Client: The target is ribonuclease inhibitor-like isoform X2 from Bilateria, possibly a single domain: MCKLTVQCCESLCSALQSSNCVLRELDLSNNDLQDSGVKKLSDGLKIQHCKLDTLRLSGCMVTEEGCGFLSSALTSNPSHLRELDLSYNHPGDSGVKLLSEQLEDPNYTLDKLNLDHGGHTRITAGPRKCSL

The starting nanobody, numbered sequentially along its chain, is: QVQLQESGGGLVQAGGSLRLSCAASGSFIRIIGMGWYRQAPGKQRELVAAIFGGGGTDYANSVKGRFTISRDNAANTVYLQMNSLKPEDTAVYYCNVAFLDLSYRLQEYWGQGTQVTVSS

Here is the predicted structure of the unmutated complex.
């Protein structure tokens, strides 16, 4: 339906980095972030001040490349994110492997990972998407 | 719930100027972006201009150099200065806001629309 602009993703990134504490959850489900949007978001997630514990990206057109950006952000900031929802995306074998290894590694706080309904075809479900 | 208060618009001769405003109010965690789309009769709704929380802007190619979007963060209000108006700019202009609601979900809301008519 609509694709989030780079500027929208940068604004979300800035919200994650601002003085703290207000955002512990973020639900971007059913917005077409794609891997480029995830890259921008990941720049915010990797900052040590980011204390986000729940990130929902269900149905966001994320592929293994985007999973790589998320995995790298977790490596840089391993102590806050607890739940990651990537259902209805396209993580591929490499995306599944990277994130599953972090889920099982006790050095990370990640303890809930949803990769269900991953595939190579876009899956569209859920509520209205943002136009900006 | 979010509400939008739109103002400005009207009838103007080609070459003239108008200024639209859109003020967001209500219950939300944060405004992520605000802007305008427009729809002329028989045409699809298209982005005109948007401004985002970090200050970034986006413009349709057809309005670059003529339209300027700006923001008053204290009032959650955006303005669209429309200069050098052409008959092709005639449309209903819809304010749109993207925001994080109280459940941390990214949502949008559309204004009722403002008619802009540019006579030749």
């Amino acid at each position: 339906m609509c694709k989030l602009t780079v500027q929208c993703c940068e604004s979300l990134c800035s919200a994650l980095q601002s003085s703290n504490c207000v955002l512990r959850e973020l639900d971007l489900s059913n917005n077409d972030l794609q891997d480029s949007g995830v890259k921008k978001l990941s720049d915010g997630l990797k900052i040590q001040h980011c204390k986000l514990d729940t990130l929902r990206l269900s149905g966001c057109m994320v592929t293994e490349e985007g999973c790589g950006f998320l995995s790298s952000a977790l490596t840089s900031n391993p102590s806050h994110l607890r739940e990651l929802d990537l259902s209805y995306n396209h993580p591929g074998d490499s995306g599944v492997k990277l994130l599953s290894e972090q889920l099982e590694d006790p050095n990370y706080t990640l303890d809930k990972l949803n990769l269900d309904h991953g595939g190579h075809t876009r899956i569209t479900a859920g509520p209205r998407k943002c136009s900006l | 719930q979010v509400q939008l208060q739109e103002s400005g618009g009207g009838l103007v001769q080609a070459g003239g100027s108008l200024r639209l405003s859109c003020a967001a109010s209500g219950s939300f965690i944060r405004i992520i972006g605000m802007g305008w789309y427009r729809q002329a009769p028989g045409k699809q709704r298209e982005l005109v201009a948007a401004i985002f929380g970090g200050g970034g802007t986006d413009y349709a190619n057809s309005v670059k150099g003529r339209f300027t979007i700006s923001r008053d963060n204290a009032a959650n209000t955006v303005y669209l200065q429309m200069n050098s108006l052409k008959p092709e700019d005639t449309a209903v202009y819809y304010c749109n806001v993207a925001f994080l609601d109280l459940s941390y979900r990214l949502q949008e809301y559309w204004g009722q629309g403002t008619q802009v008519t540019v006579s030749s």

Where do they meet?

Consultant: Every structure and binding effect here is computed, so none is an experimental result. The nanobody's CDR1 and CDR2 rest against a target helix bearing Q7, C8, S11 and L12. CDR3 runs along the target's E25 to D27 strand, and also joins framework residues in touching the target's tail, C130 to L132.

Client: What happens with the nanobody substitutions M34L in CDR1 and Y104W in CDR3?

Consultant: Predicted affinity decreases sharply. Either residue at 34 only grazes target L132, and W104 keeps tyrosine's packing against target L23 and E25 and its backbone hydrogen bond to D27. Binder R105 gains a salt bridge to target D27, while binder L106 loses target L4. These small differences don't explain the drop.

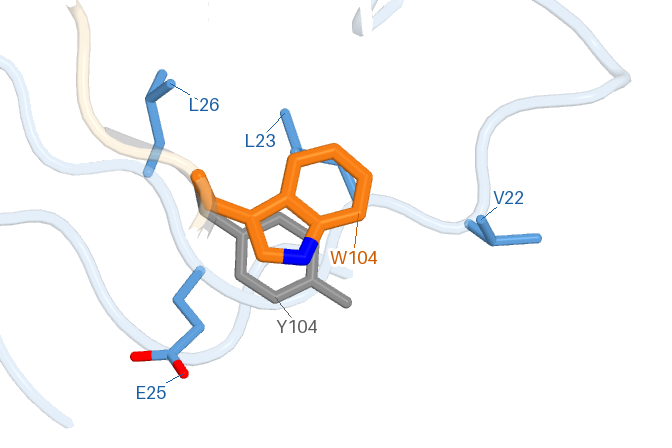
Y104W beside target L23 and E25, with the old side chain gray, the new one orange and target residues blue. Here and below, any dashes link polar atoms that lie close in one sampled model; the text follows the consensus of the predictions, so the two can differ.

Client: What about I32R in CDR1 with Y104L?

Consultant: This mutant is expected to be a much weaker binder, and it has no reliable placement. The original I32 lies against target L12 and hydrogen-bonds through its backbone to S11. A charge may suit that greasy spot poorly, though the ring at 104 is also gone.

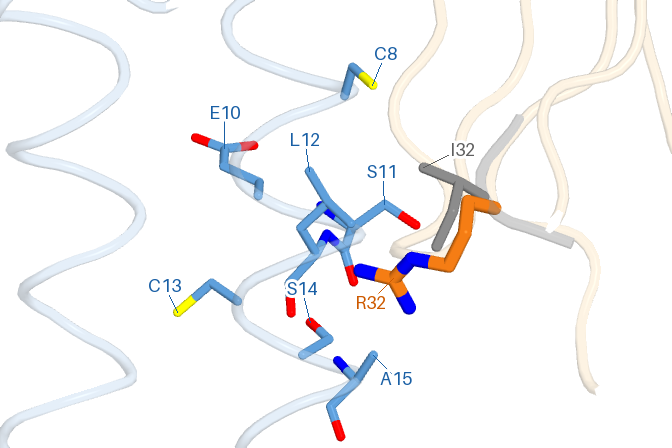
I32R near target S11, L12 and A15, overlaid on the earlier pose.

Client: And Y104G with Y109K, both in CDR3?

Consultant: Predicted affinity is essentially unchanged, so the starting design stays. Glycine gives up the packing on target L23 and E25 but keeps the backbone bond to D27. Binder L106 loses target L4, and neither residue at 109 makes a lasting contact. The backbone at 104 seems to matter more than its ring.

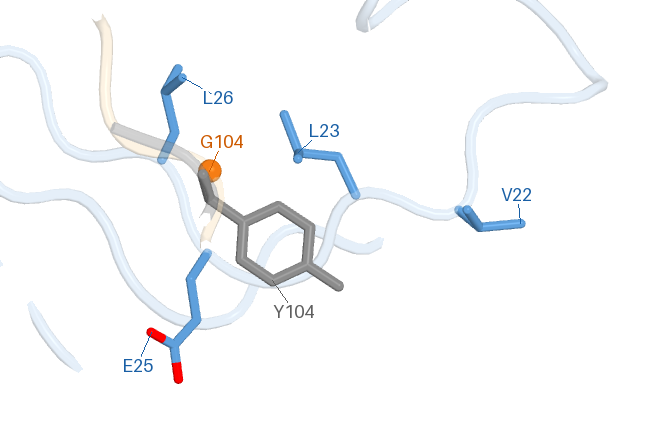
Y104G beside target L23 and E25.

Client: How does G56D in CDR2 do with Y104W?

Consultant: The modelled interface deteriorates badly. Position 56 loses its light touch on target Q7, while W104 retains tyrosine's contacts. The pose shifts: binder F52 gains target L4, but binder T57, L106 and E108 lose their respective contacts with target Q7, L4 and C130. Tryptophan is a suspect, having appeared in two poor mutants, though never alone.

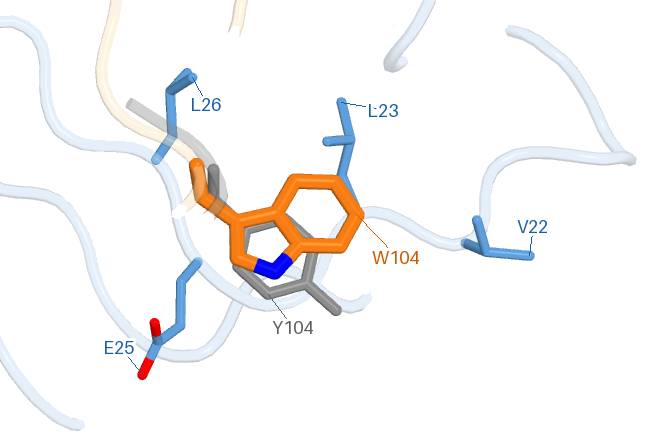
Y104W with target V22, L23, E25 and L26.

Client: What comes of G33T in CDR1 and E108S in CDR3?

Consultant: Predicted affinity is far lower, with no dependable pose. In the starting design, G33 brushes target L132, and E108 packs against target C130 and hydrogen-bonds to S131. Serine may be too short to do that, or threonine may crowd the space glycine leaves.

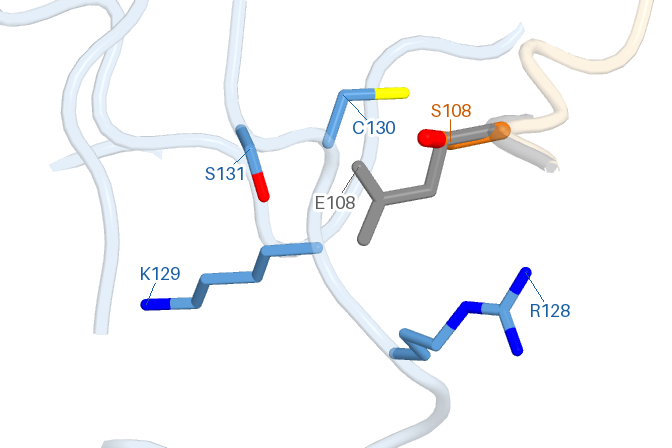
E108S near target C130 and S131, overlaid on the earlier pose.

Client: And the neighboring CDR3 substitutions R105H and L106I?

Consultant: A much weaker binder is expected, and its position is uncertain. R105 originally rests on target D27, while L106 touches target L4, L28 and C130 and pairs its backbone with D27. Isoleucine branches closer to the backbone and might fit differently, while histidine lacks arginine's reach and steady charge.

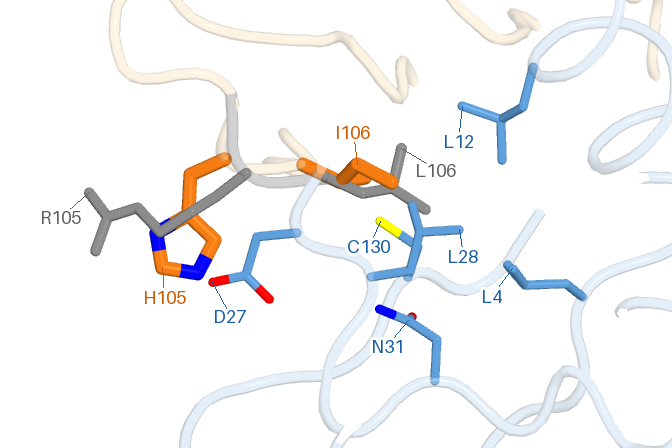
R105H and L106I near target L4, D27 and L28, overlaid on the earlier pose.

Client: What do F52D in CDR2 and Q107S in CDR3 give?

Consultant: Predicted affinity decreases steeply, and no convincing pose emerges. F52 covers target Q7, C8 and L132, whereas Q107 only skims target C130. Trading a broad ring for a small charge that is costly to bury seems the likelier cause.

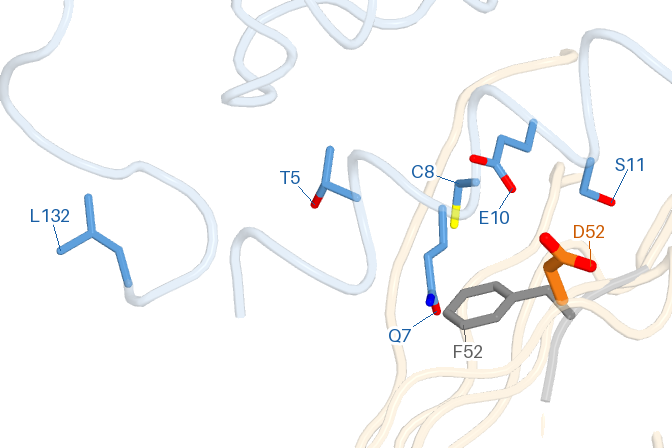
F52D beside target Q7, C8 and L132.

Client: How about Y104W together with L106Y?

Consultant: The modelled interface deteriorates severely, leaving the new contacts unknown. Both positions normally bond to the backbone of target D27, and enlarging them together may disturb that pairing.

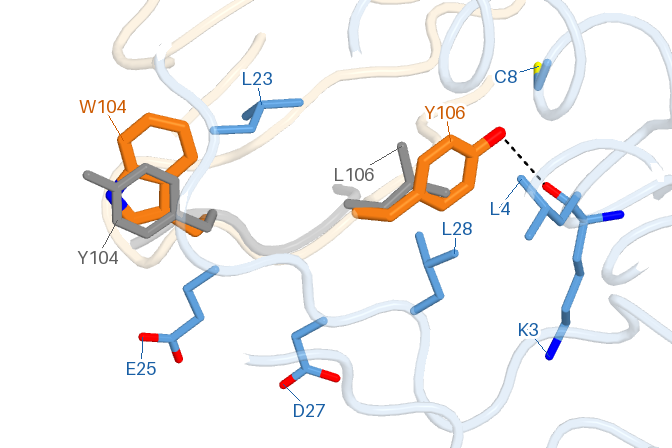
Y104W and L106Y among target L4, L23, E25, D27 and L28.

Client: What about G53N in CDR2 with R105G?

Consultant: Predicted affinity is much lower, and the binder cannot be placed with confidence. The backbone of G53 originally hydrogen-bonds to target S11, a close approach that asparagine might obstruct. R105G also removes the side chain resting on target D27.

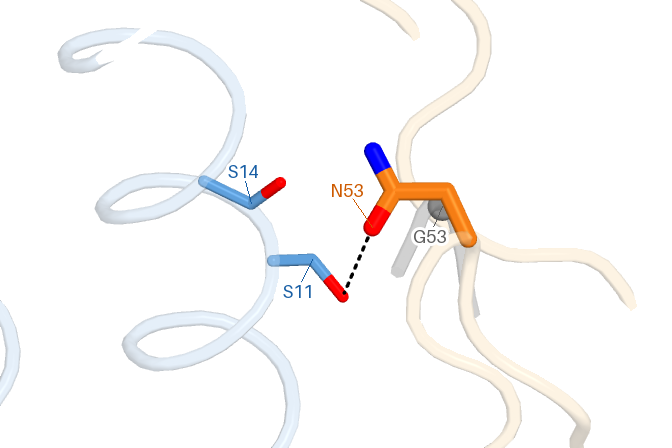
G53N beside target S11 and S14.

Client: And G53N paired with L100P in CDR3?

Consultant: This too is expected to be a far weaker binder, without a settled pose. L100 supplies hydrophobic contact with target L12 and L26. Proline is shorter and restricts the backbone, so either it or the asparagine could be responsible.

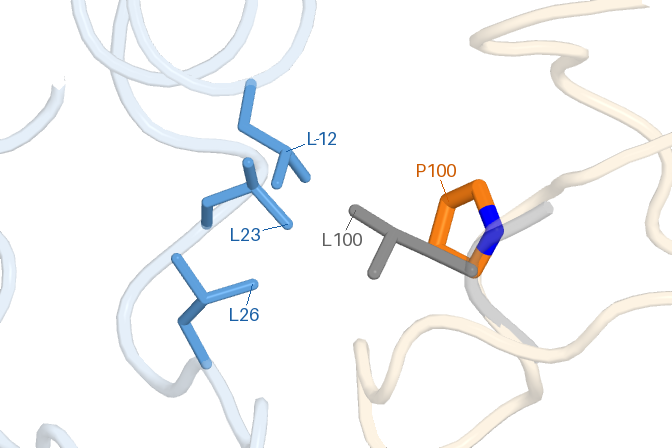
L100P near target L12, L23 and L26, overlaid on the earlier pose.

Client: What happens with R105N and E108Q?

Consultant: Predicted affinity decreases greatly, and the pose is unresolved. Two charged side chains become neutral amides, which may weaken their respective contacts with target D27 and S131.

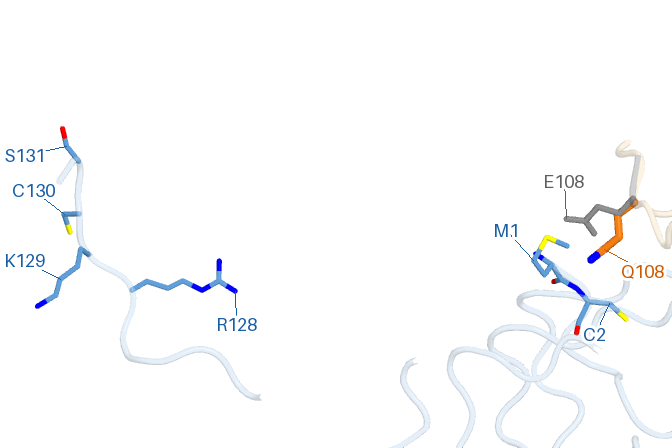
E108Q near target K129, C130 and S131.

Client: How do F52Y and Y59D, both in CDR2, fare?

Consultant: The modelled interface improves, making this the best design so far. Y52 keeps target Q7 and C8 but leaves L132, which D59 now grazes where Y59 had no stable contact. The pose shifts, and framework Y37 gains packing against target M1 and C2, plus a hydrogen bond to the C2 backbone. That may outweigh binder T57, L106 and E108 losing target Q7, L4 and C130, respectively. Neither substitution can be credited alone, and both carry forward.

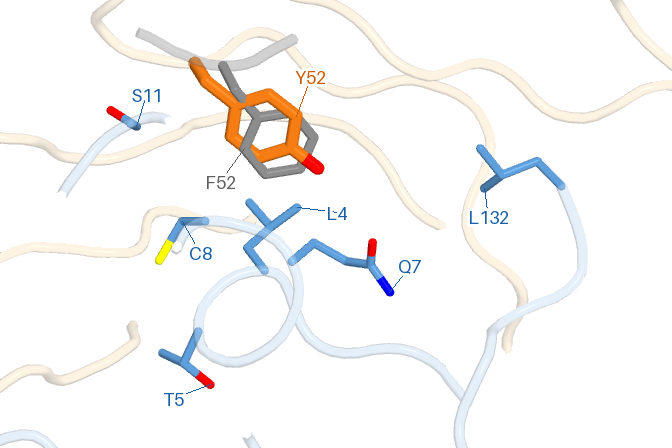
F52Y beside target Q7, C8 and L132.

Client: On that background, what do I32M and G53S do?

Consultant: Predicted affinity increases. I32 packs against target C8 and L12 here, and M32 extends that packing to S11. Positions 32 and 53 both lose their backbone bonds to target S11, which S53 only brushes, while binder D58 gains a hydrogen bond to target Q7. Flexible methionine may follow the helix surface better, though its effect isn't isolated. Both substitutions join the best design so far.

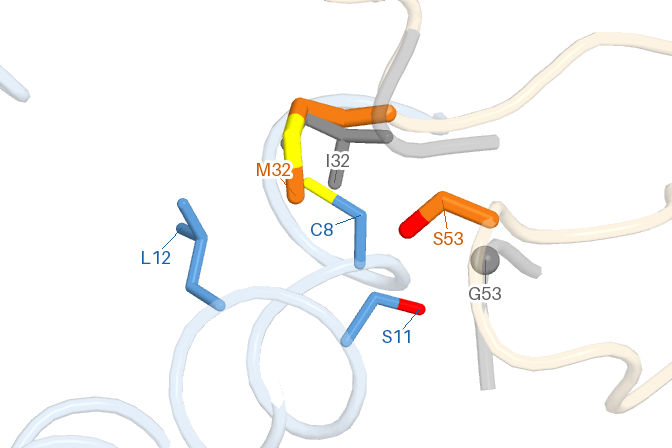
I32M and G53S beside target C8, S11 and L12.

Client: What about Y52H with D59E?

Consultant: Against the best design so far, predicted affinity is far lower, with no trustworthy pose. Y52 by now lies against target L4, Q7 and C8, and smaller, more polar histidine may cover them poorly. D59 hardly touches target L132, but lengthening it could also matter.

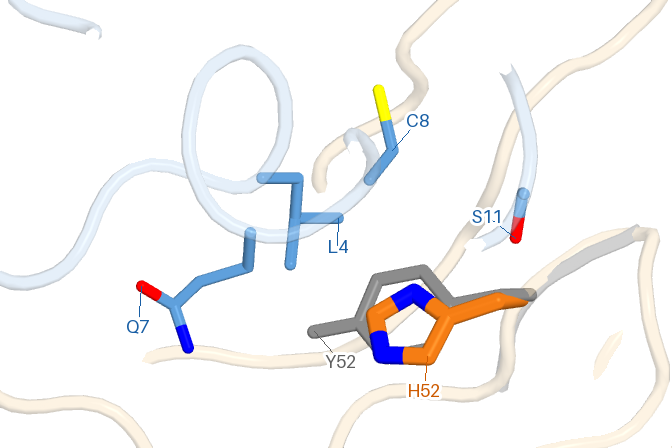
Y52H near target L4, Q7 and C8, overlaid on the earlier pose.

Client: And G33L with L106Y?

Consultant: The modelled interface deteriorates drastically. Beforehand, G33 skims target L4, and L106 contacts target T5, C8 and L28 while bonding to the D27 backbone. The mutant sits elsewhere: L33 touches target F69 and makes a backbone bond to E65, and Y106 meets target G68, F69 and S72. The added bulk plausibly doesn't fit the original site.

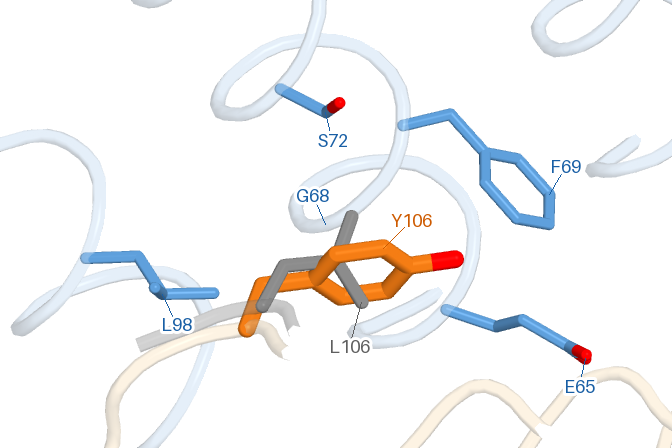
L106Y near target G68, F69 and S72, with the earlier binder overlaid on the mutant's pose.

Client: What is the effect of A50L in CDR2 and S103R in CDR3?

Consultant: The mutant is expected to be a much weaker binder. L50 packs against target L4, which alanine only grazes, and position 103 stays marginal to target E25. Binder Y37 loses its packing on target C2 and L4, and its hydrogen bond moves from the C2 backbone to that of K3. Binder L106 gains a backbone bond to target N31, and binder E108 gains target T5. Leucine may displace Y37, costing more than the new contacts repay.

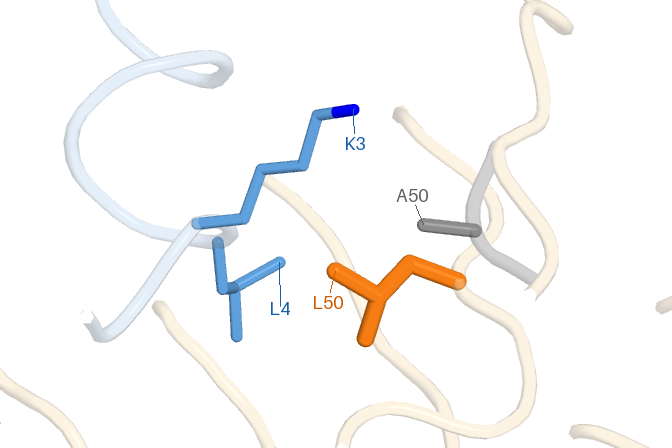
A50L beside target K3 and L4.

Client: Which design comes out best overall?

Consultant: The one carrying I32M, F52Y, G53S and Y59D, whose predicted affinity is far higher than the starting design's and whose interface is confidently modelled: QVQLQESGGGLVQAGGSLRLSCAASGSFIRIMGMGWYRQAPGKQRELVAAIYSGGGTDDANSVKGRFTISRDNAANTVYLQMNSLKPEDTAVYYCNVAFLDLSYRLQEYWGQGTQVTVSS

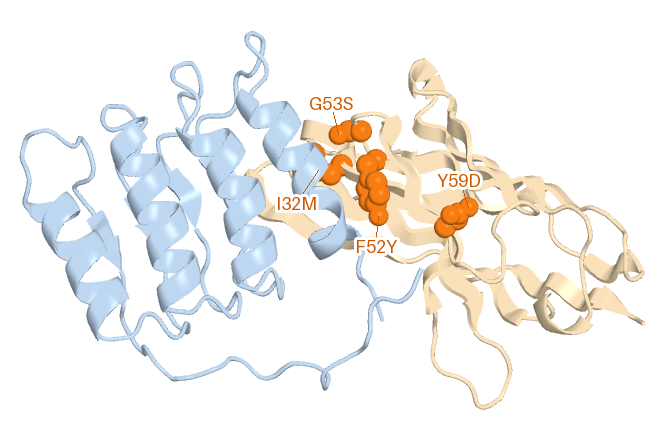
The whole final complex, with the target pale blue, the binder pale orange and the side chains of I32M, F52Y, G53S and Y59D as orange spheres.

Client: So what does this target want from a binder?

Consultant: The predictions favor covering the target helix from L4 to L12 with a flexible hydrophobic side chain at binder position 32 and a large aromatic at 52. Along the target strand, they favor leucines at binder 100 and 106, backbone bonds from 104 and 106 to target D27, and an arginine at 105 forming a salt bridge with it. The ring at 104 appears dispensable. At the target's N-terminus, framework Y37 covers M1, C2 and L4, while acidic binder E108 pairs with target K3.

Because the substitutions come in pairs, the warnings are inferences. The predictions disfavor charge at binder 32, small polar residues at 52, asparagine at 53, proline at 100, extra bulk at 33, 50, 104 or 106, and replacing R105 or E108. Added contacts alone don't guarantee higher predicted affinity.